# Design review: a minibinder against a MaoC-like dehydratase

The target is a MaoC-like dehydratase from Rhodopseudomonas. Its site consists mainly of β-strands and adjoining loops, against which the 66-residue binder lays two helices.

Target sequence: MTLLTFEDFPPGHFGHFGPRRVTREEITAFAAEFDPQPMHLDERAAASSMLKGLSGSGWHLCSIMMRMMYDGYIKNTASLGSPGVNEMRWMAPFRPGDDLTIDVEVVEARVSNSRPDTGIVTFKCYVRNGRGQMLCEMVSPIIIRRREAVANESN

Starting binder: LSPETILELMFIVSDEMMRVRRKKAAAAASGDASSEEQEEKNDAELERLQELYAELYKELYRLQQQ

Backbone model:
Amino acid sequence: MTLLTFEDFPPGHFGHFGPRRVTREEITAFAAEFDPQPMHLDERAAASSMLKGLSGSGWHLCSIMMRMMYDGYIKNTASLGSPGVNEMRWMAPFRPGDDLTIDVEVVEARVSNSRPDTGIVTFKCYVRNGRGQMLCEMVSPIIIRRREAVANESN
Amino acid sequence: LSPETILELMFIVSDEMMRVRRKKAAAAASGDASSEEQEEKNDAELERLQELYAELYKELYRLQQQ
């Protein structure tokens, strides 16, 4: 399969990916290992928390979002990774049984001055549940090889 | 339209946008770029799909504000 390259990511709406069902078991397993706050583990504690019920860790949501981006477009993209996250905002909790979706937009695309065989594509990714409620948004650049660079490697 | 229907349509349009992008990428990678006519058709189709997606997105956002 031919990889998508920098030239395939002009600014604008990119795509919509998912759905990805979230289970109670994965929420508690992730929290037990990485973020064992009681509202992510214990129904009783969660019910009395500000979140008003069992919810997953925001960091778990980031990992799910990353997998959804990978399955949606990154696996077929000549990606060299990302230098970081420009912005991450959690807006509402996600819960057992949610069907997560992502909506992806290219905010900016520019050729790298220091590595001209690559470009920097800045994505904005929005996570929603199956009712359309916004749960999270992230802005992050990905370094993507230009078409000529990919073609030269194959020769 | 319900939010569920709009989301379903957004998935369908997104799948088509990805299909067109992959077709364009394959043509470019072969070194035998498709005819100018075929490239113009692919560009126009992608633009039409992006416009449709934008309309669906606006409607989903509007319903979320009610």

Binder helix 1 runs along target H13 to P19, while helix 2 reaches target H13, D103 and R128. All structures here, and every gain, loss or neutral result, are computed rather than measured. Each candidate adds binder mutations to the current lead and is compared with it.

## Candidate 1: S to V at position 14, M to L at position 17

Predicted binding is greatly reduced. In the current lead, binder S14 rests against target G15 and H16 and hydrogen-bonds to the H16 backbone, while binder M17 only grazes target F14 and G15. The candidate cannot be placed reliably. Valine adds bulk and lacks the hydroxyl, a plausible cause, but the two helix 1 mutations are not separated.

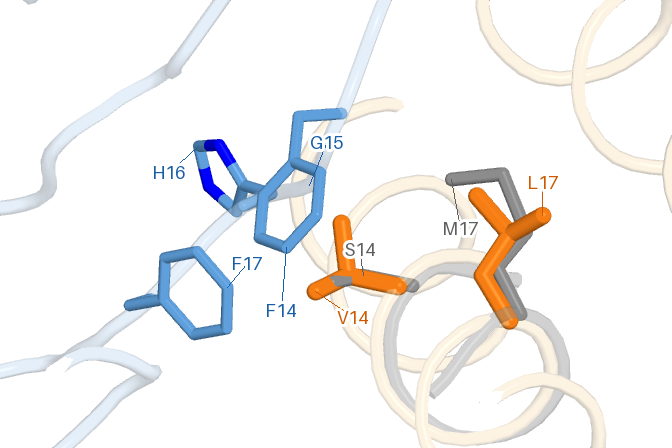
S to V at position 14 and M to L at position 17, overlaid on the earlier pose, with old side chains gray, new ones orange and target F14 to F17 blue. The close-ups each come from a single predicted structure, whose polar contacts are dashed; only those that persist from model to model count as bonds in the text.

## Candidate 2: S to K at position 14

This mutation sharply reduces predicted binding, and no dependable complex emerges. Lysine is probably too long for the space where serine bonds to the target H16 backbone.

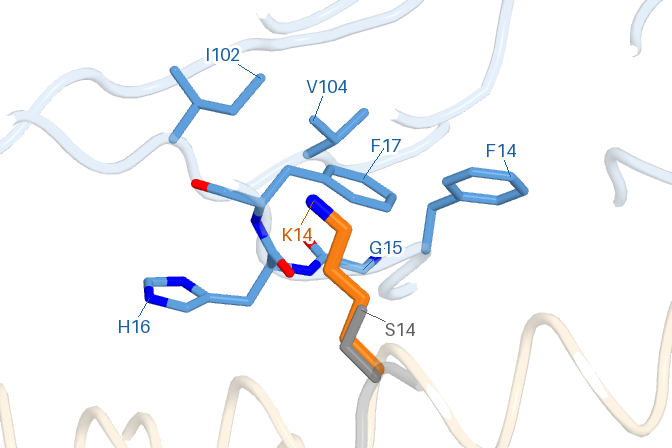
S to K at position 14, overlaid on the earlier pose, with target F14 to F17, I102 and V104.

## Candidate 3: A to T at position 54, Y to H at position 57

Together, these helix 2 mutations reduce predicted binding. Threonine presses against target H13, which alanine only brushes. Histidine keeps the tyrosine's contacts with target H13 and D103, but hydrogen-bonds to D103 instead of target R128. Either crowding or the smaller ring could be responsible.

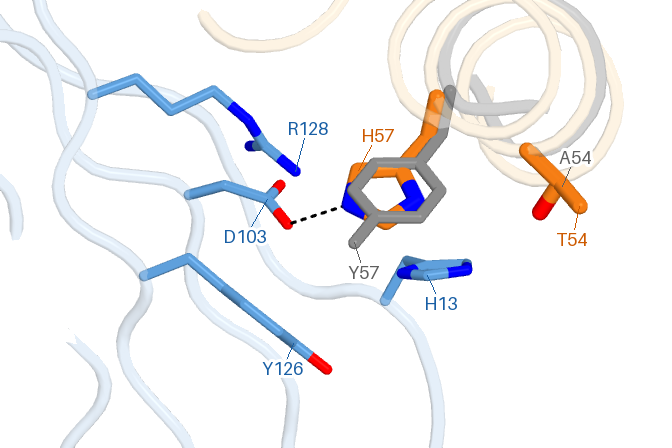
A to T at position 54 and Y to H at position 57, with target H13, D103, Y126 and R128.

## Candidate 4: A to G at position 54

Predicted binding is improved, and this becomes the current lead. Alanine and glycine both make only marginal contact with target H13, so the contacts do not explain the gain. Glycine usually costs helix stability, though here it may allow a closer approach.

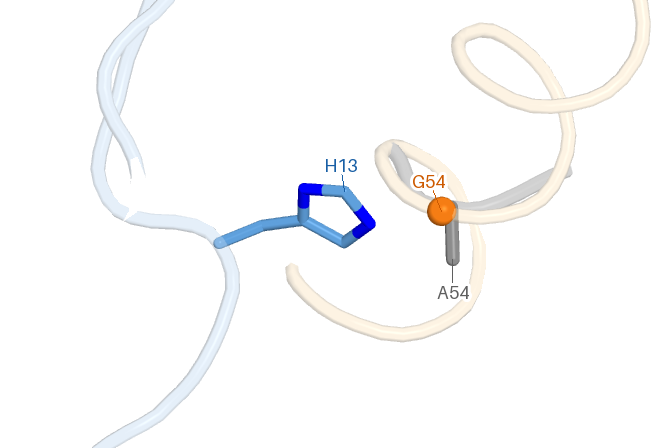
A to G at position 54, beside target H13.

## Candidate 5: L to Q at position 7

The mutation improves predicted binding and is carried forward alongside binder G54. Early in helix 1, leucine simply leans on target G130. Glutamine lies against target H16 and T101 and hydrogen-bonds to both, as well as to the backbone of target N129 and G130. Its amide both donates and accepts hydrogen bonds, which likely suits this polar patch. Meanwhile, binder Q64 trades its contacts with target G132 for a bond to target R128.

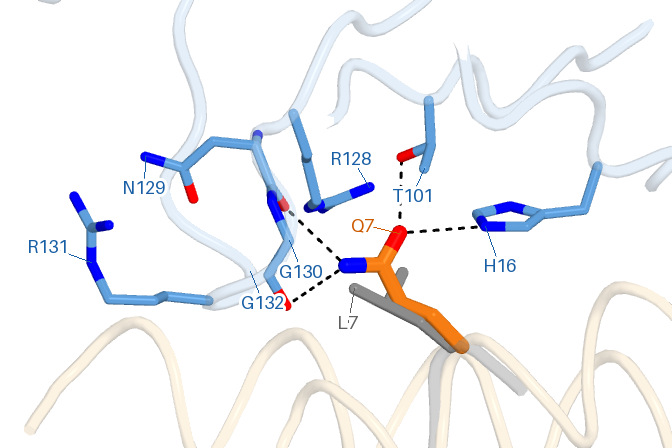
L to Q at position 7, with target H16, T101 and R128 to G132.

## Candidate 6: Q to H at position 7

Here predicted binding is reduced. Histidine still bonds to target H16 and touches T101, but the hydrogen bonds to target T101, N129 and G130 disappear. A rigid ring apparently cannot serve all the amide's partners, and new contacts elsewhere, including binder Y57 with target R128, do not compensate.

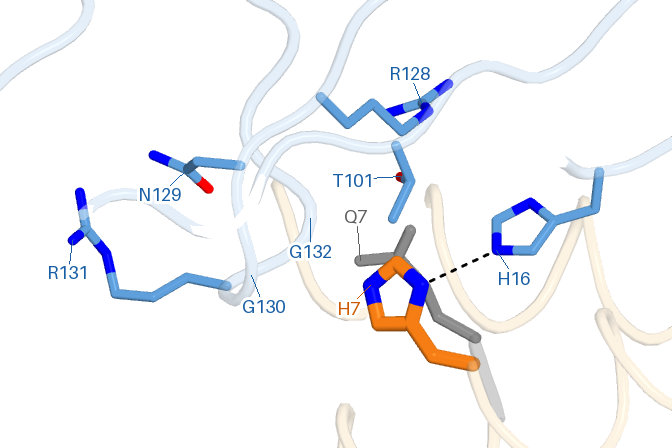
Q to H at position 7, with target H16, T101 and R128 to G132.

## Candidate 7: A to S at position 26

Predicted binding is essentially unchanged, and the mutation is not kept. Either side chain at this helix 1 position only skims target T2, so the hydroxyl seems to have little to do.

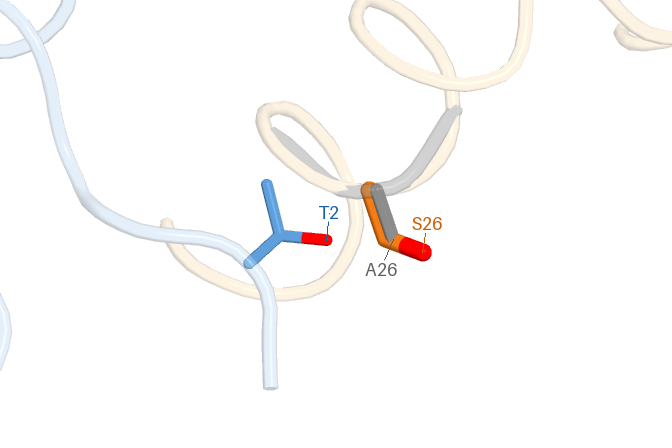
A to S at position 26, near target T2.

## Candidate 8: M to W at position 18

The result is a large reduction in predicted binding. The helix 1 methionine nestles against target F14 and F17. Tryptophan keeps target F14 and reaches L4 and Y73, but gives up F17. A flexible chain probably fits this aromatic pair better than a broad, rigid ring.

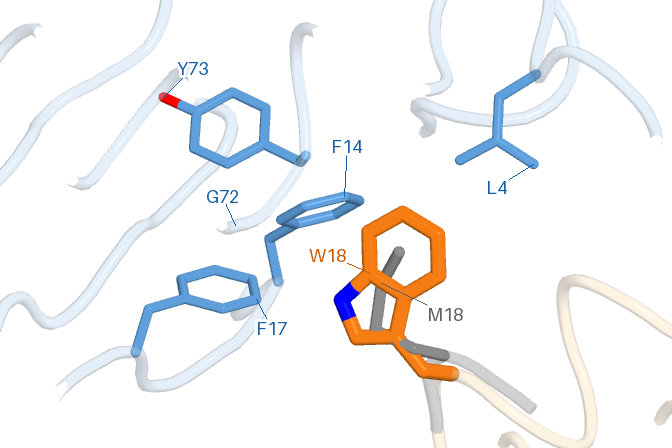
M to W at position 18, with target L4, F14, F17, G72 and Y73.

## Candidate 9: M to F at position 10

Predicted binding is strongly reduced. Both side chains contact target H16, but their helix 1 neighbours change: binder Q7 loses its packing against target H16 and its bond to T101, and binder P3 leaves target R131. The ring may disturb the fit of this end of the helix.

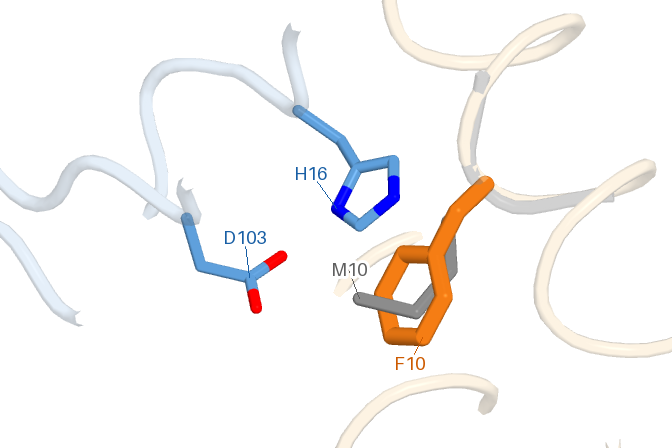
M to F at position 10, with target H16 and D103.

## Candidate 10: Q to L at position 7, M to W at position 17

This pair greatly reduces predicted binding and leaves the binder's placement uncertain. Leucine cannot make glutamine's hydrogen bonds, yet candidate 4 docks with leucine here and differs only at position 17. That points to tryptophan as an added problem, perhaps through crowding near target F14 and G15.

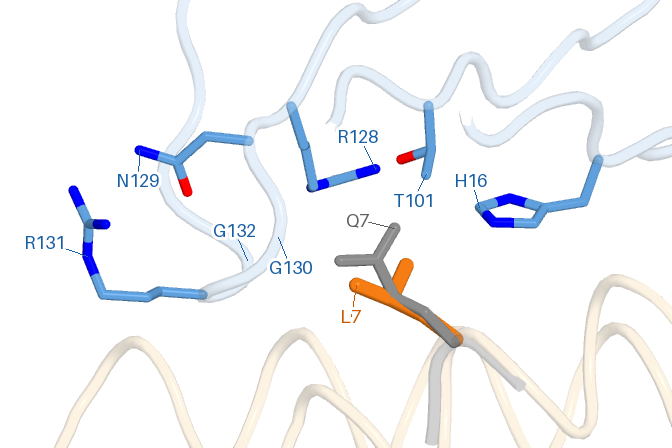
Q to L at position 7, with target H16, T101 and R128 to G132.

## Candidate 11: S to L at position 14

Predicted binding is severely reduced, with no trustworthy pose. Leucine cannot replace serine's side-chain bond to the target H16 backbone. Like valine and lysine, it is also larger, so size and hydrogen bonding may both matter.

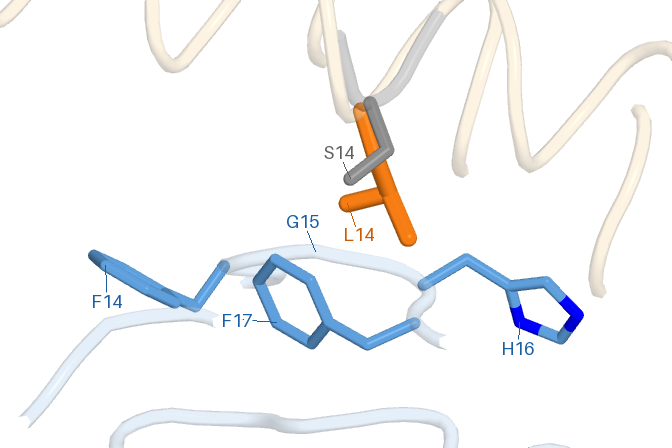
S to L at position 14, overlaid on the earlier pose, with target F14 to F17.

## Candidate 12: M to T at position 17, Y to R at position 53

A steep reduction in predicted binding follows. On helix 2, binder Y53 covers target H13, G15 and H16 and hydrogen-bonds to D103 and the G15 backbone. Arginine bonds to target H13 and forms a salt bridge with D103, but leaves G15 and H16. Binder Y57 also loses its packing against target H13 and D103. Position 17 stays peripheral, so losing the ring is the likelier cause, although neither mutation is tested alone.

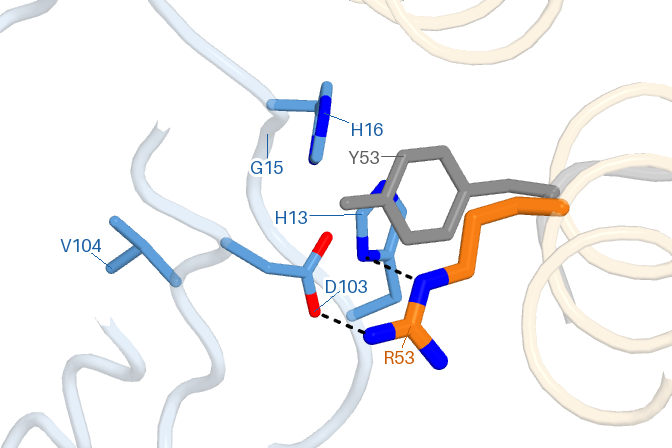
Y to R at position 53, with target H13, G15, H16, D103 and V104.

## Candidate 13: Q to H at position 7, F to L at position 11

Predicted binding is reduced by a wide margin. Histidine retains only target H16 among glutamine's partners. Binder F11 spans target H16 to P19 and T101, whereas leucine misses P19 and T101. The loss exceeds that from histidine alone in candidate 6, suggesting that phenylalanine's reach matters.

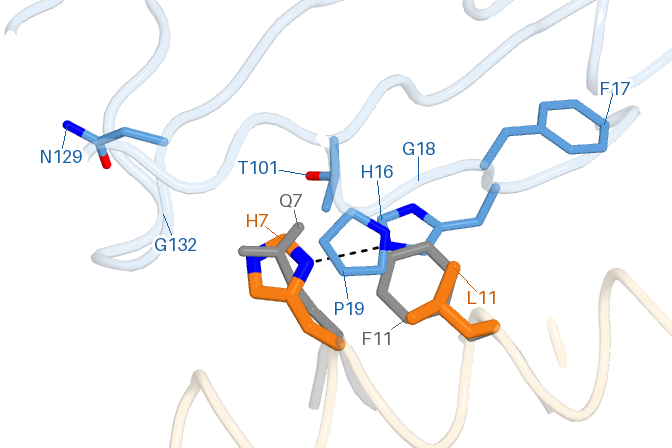
Q to H at position 7 and F to L at position 11, with target H16 to P19, T101, N129 and G132.

## Candidate 14: Q to I at position 50, Y to E at position 61

With these helix 2 mutations, predicted binding is improved, and both enter the current lead. Isoleucine gives up glutamine's hydrogen bond to the target H13 backbone and hardly meets that residue. Position 61 remains at the fringe of target R128, while binder Q64 gains contact with target Q133. Glutamate may be attracted to the arginine's positive charge, but the contacts offer no clear explanation and neither mutation can take sole credit.

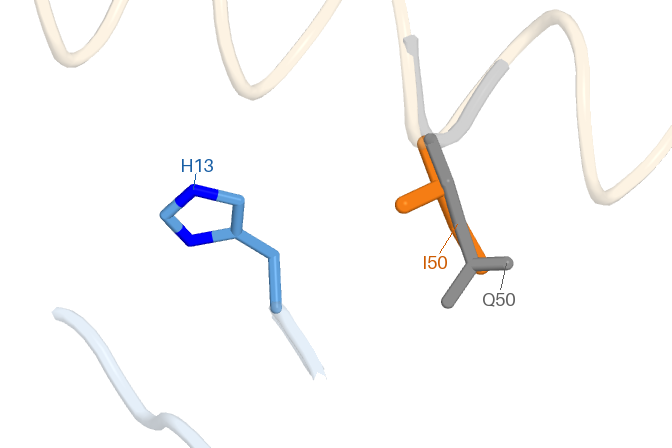
Q to I at position 50, beside target H13.

## Candidate 15: N to Y at position 42

Predicted binding stays about level, so the current lead stands. Neither side chain at this helix 2 position engages the target consistently. Shifts in the contacts of binder M18 and Q64 bring no evident benefit.

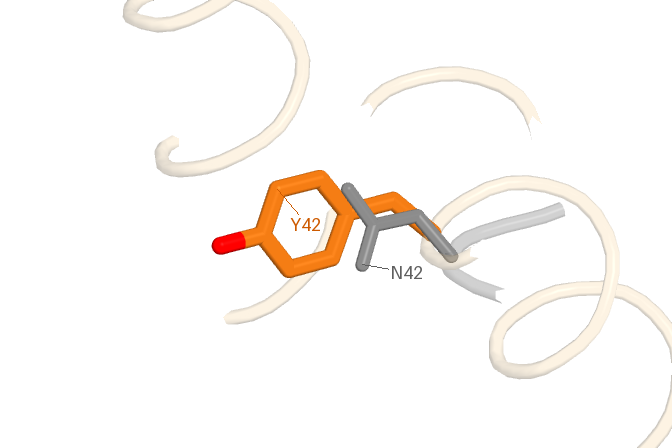
N to Y at position 42, with no target residue close enough to draw.

## Candidate 16: E to K at position 36

The charge reversal leaves predicted binding effectively unchanged and is not retained. This helix 2 position has no lasting target contact before or after. Added contacts from binder E4 to target G130 and binder Q64 to target Q133 make no apparent difference.

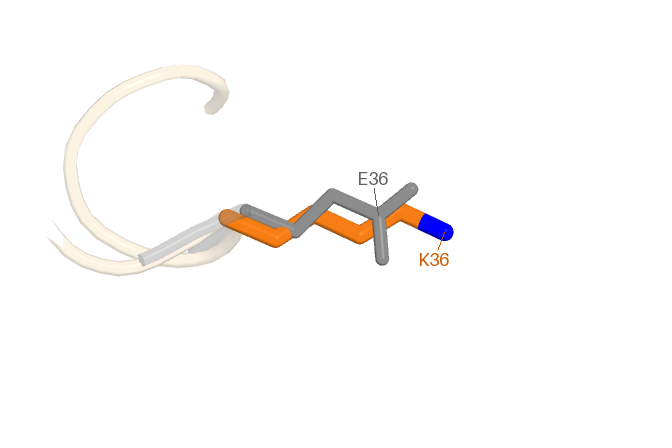
E to K at position 36, with no target residue near enough to show.

## The final design

Candidate 14 is the best overall, with a confidently modelled interface and greatly improved predicted binding over the start. It carries L to Q at position 7, Q to I at position 50, A to G at position 54 and Y to E at position 61.

Final binder: LSPETIQELMFIVSDEMMRVRRKKAAAAASGDASSEEQEEKNDAELERLIELYGELYKELERLQQQ

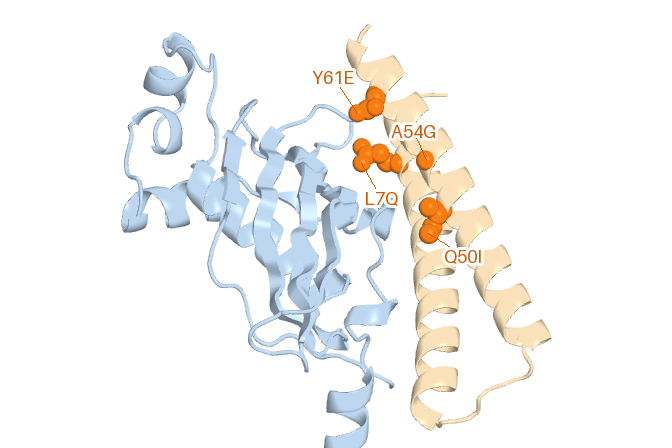
The final complex, with the target pale blue, the binder pale orange and side chains that differ from the start as orange spheres.

## What this target wants

The predictions favor a close fit along target H13 to P19. On binder helix 1, that means an amide at position 7 for the polar patch around target T101, flexible methionines at 10 and 18, an aromatic ring at 11, and a small serine at 14 bonding to the target backbone. Binder R21 adds further backbone bonds, though it is never varied.

On helix 2, the models favor tyrosines at 53 and 57 against target H13 and D103, with glycine at 54 and the pairing of isoleucine at 50 with glutamate at 61. The evidence for both tyrosines comes from double mutations.

The predictions argue against larger residues at binder position 14, bulky aromatics at 10, 18 and probably 17, and trading the ring at 53 for a salt bridge. The mutations tried at 26, 36 and 42, outside the core interface, have little predicted effect.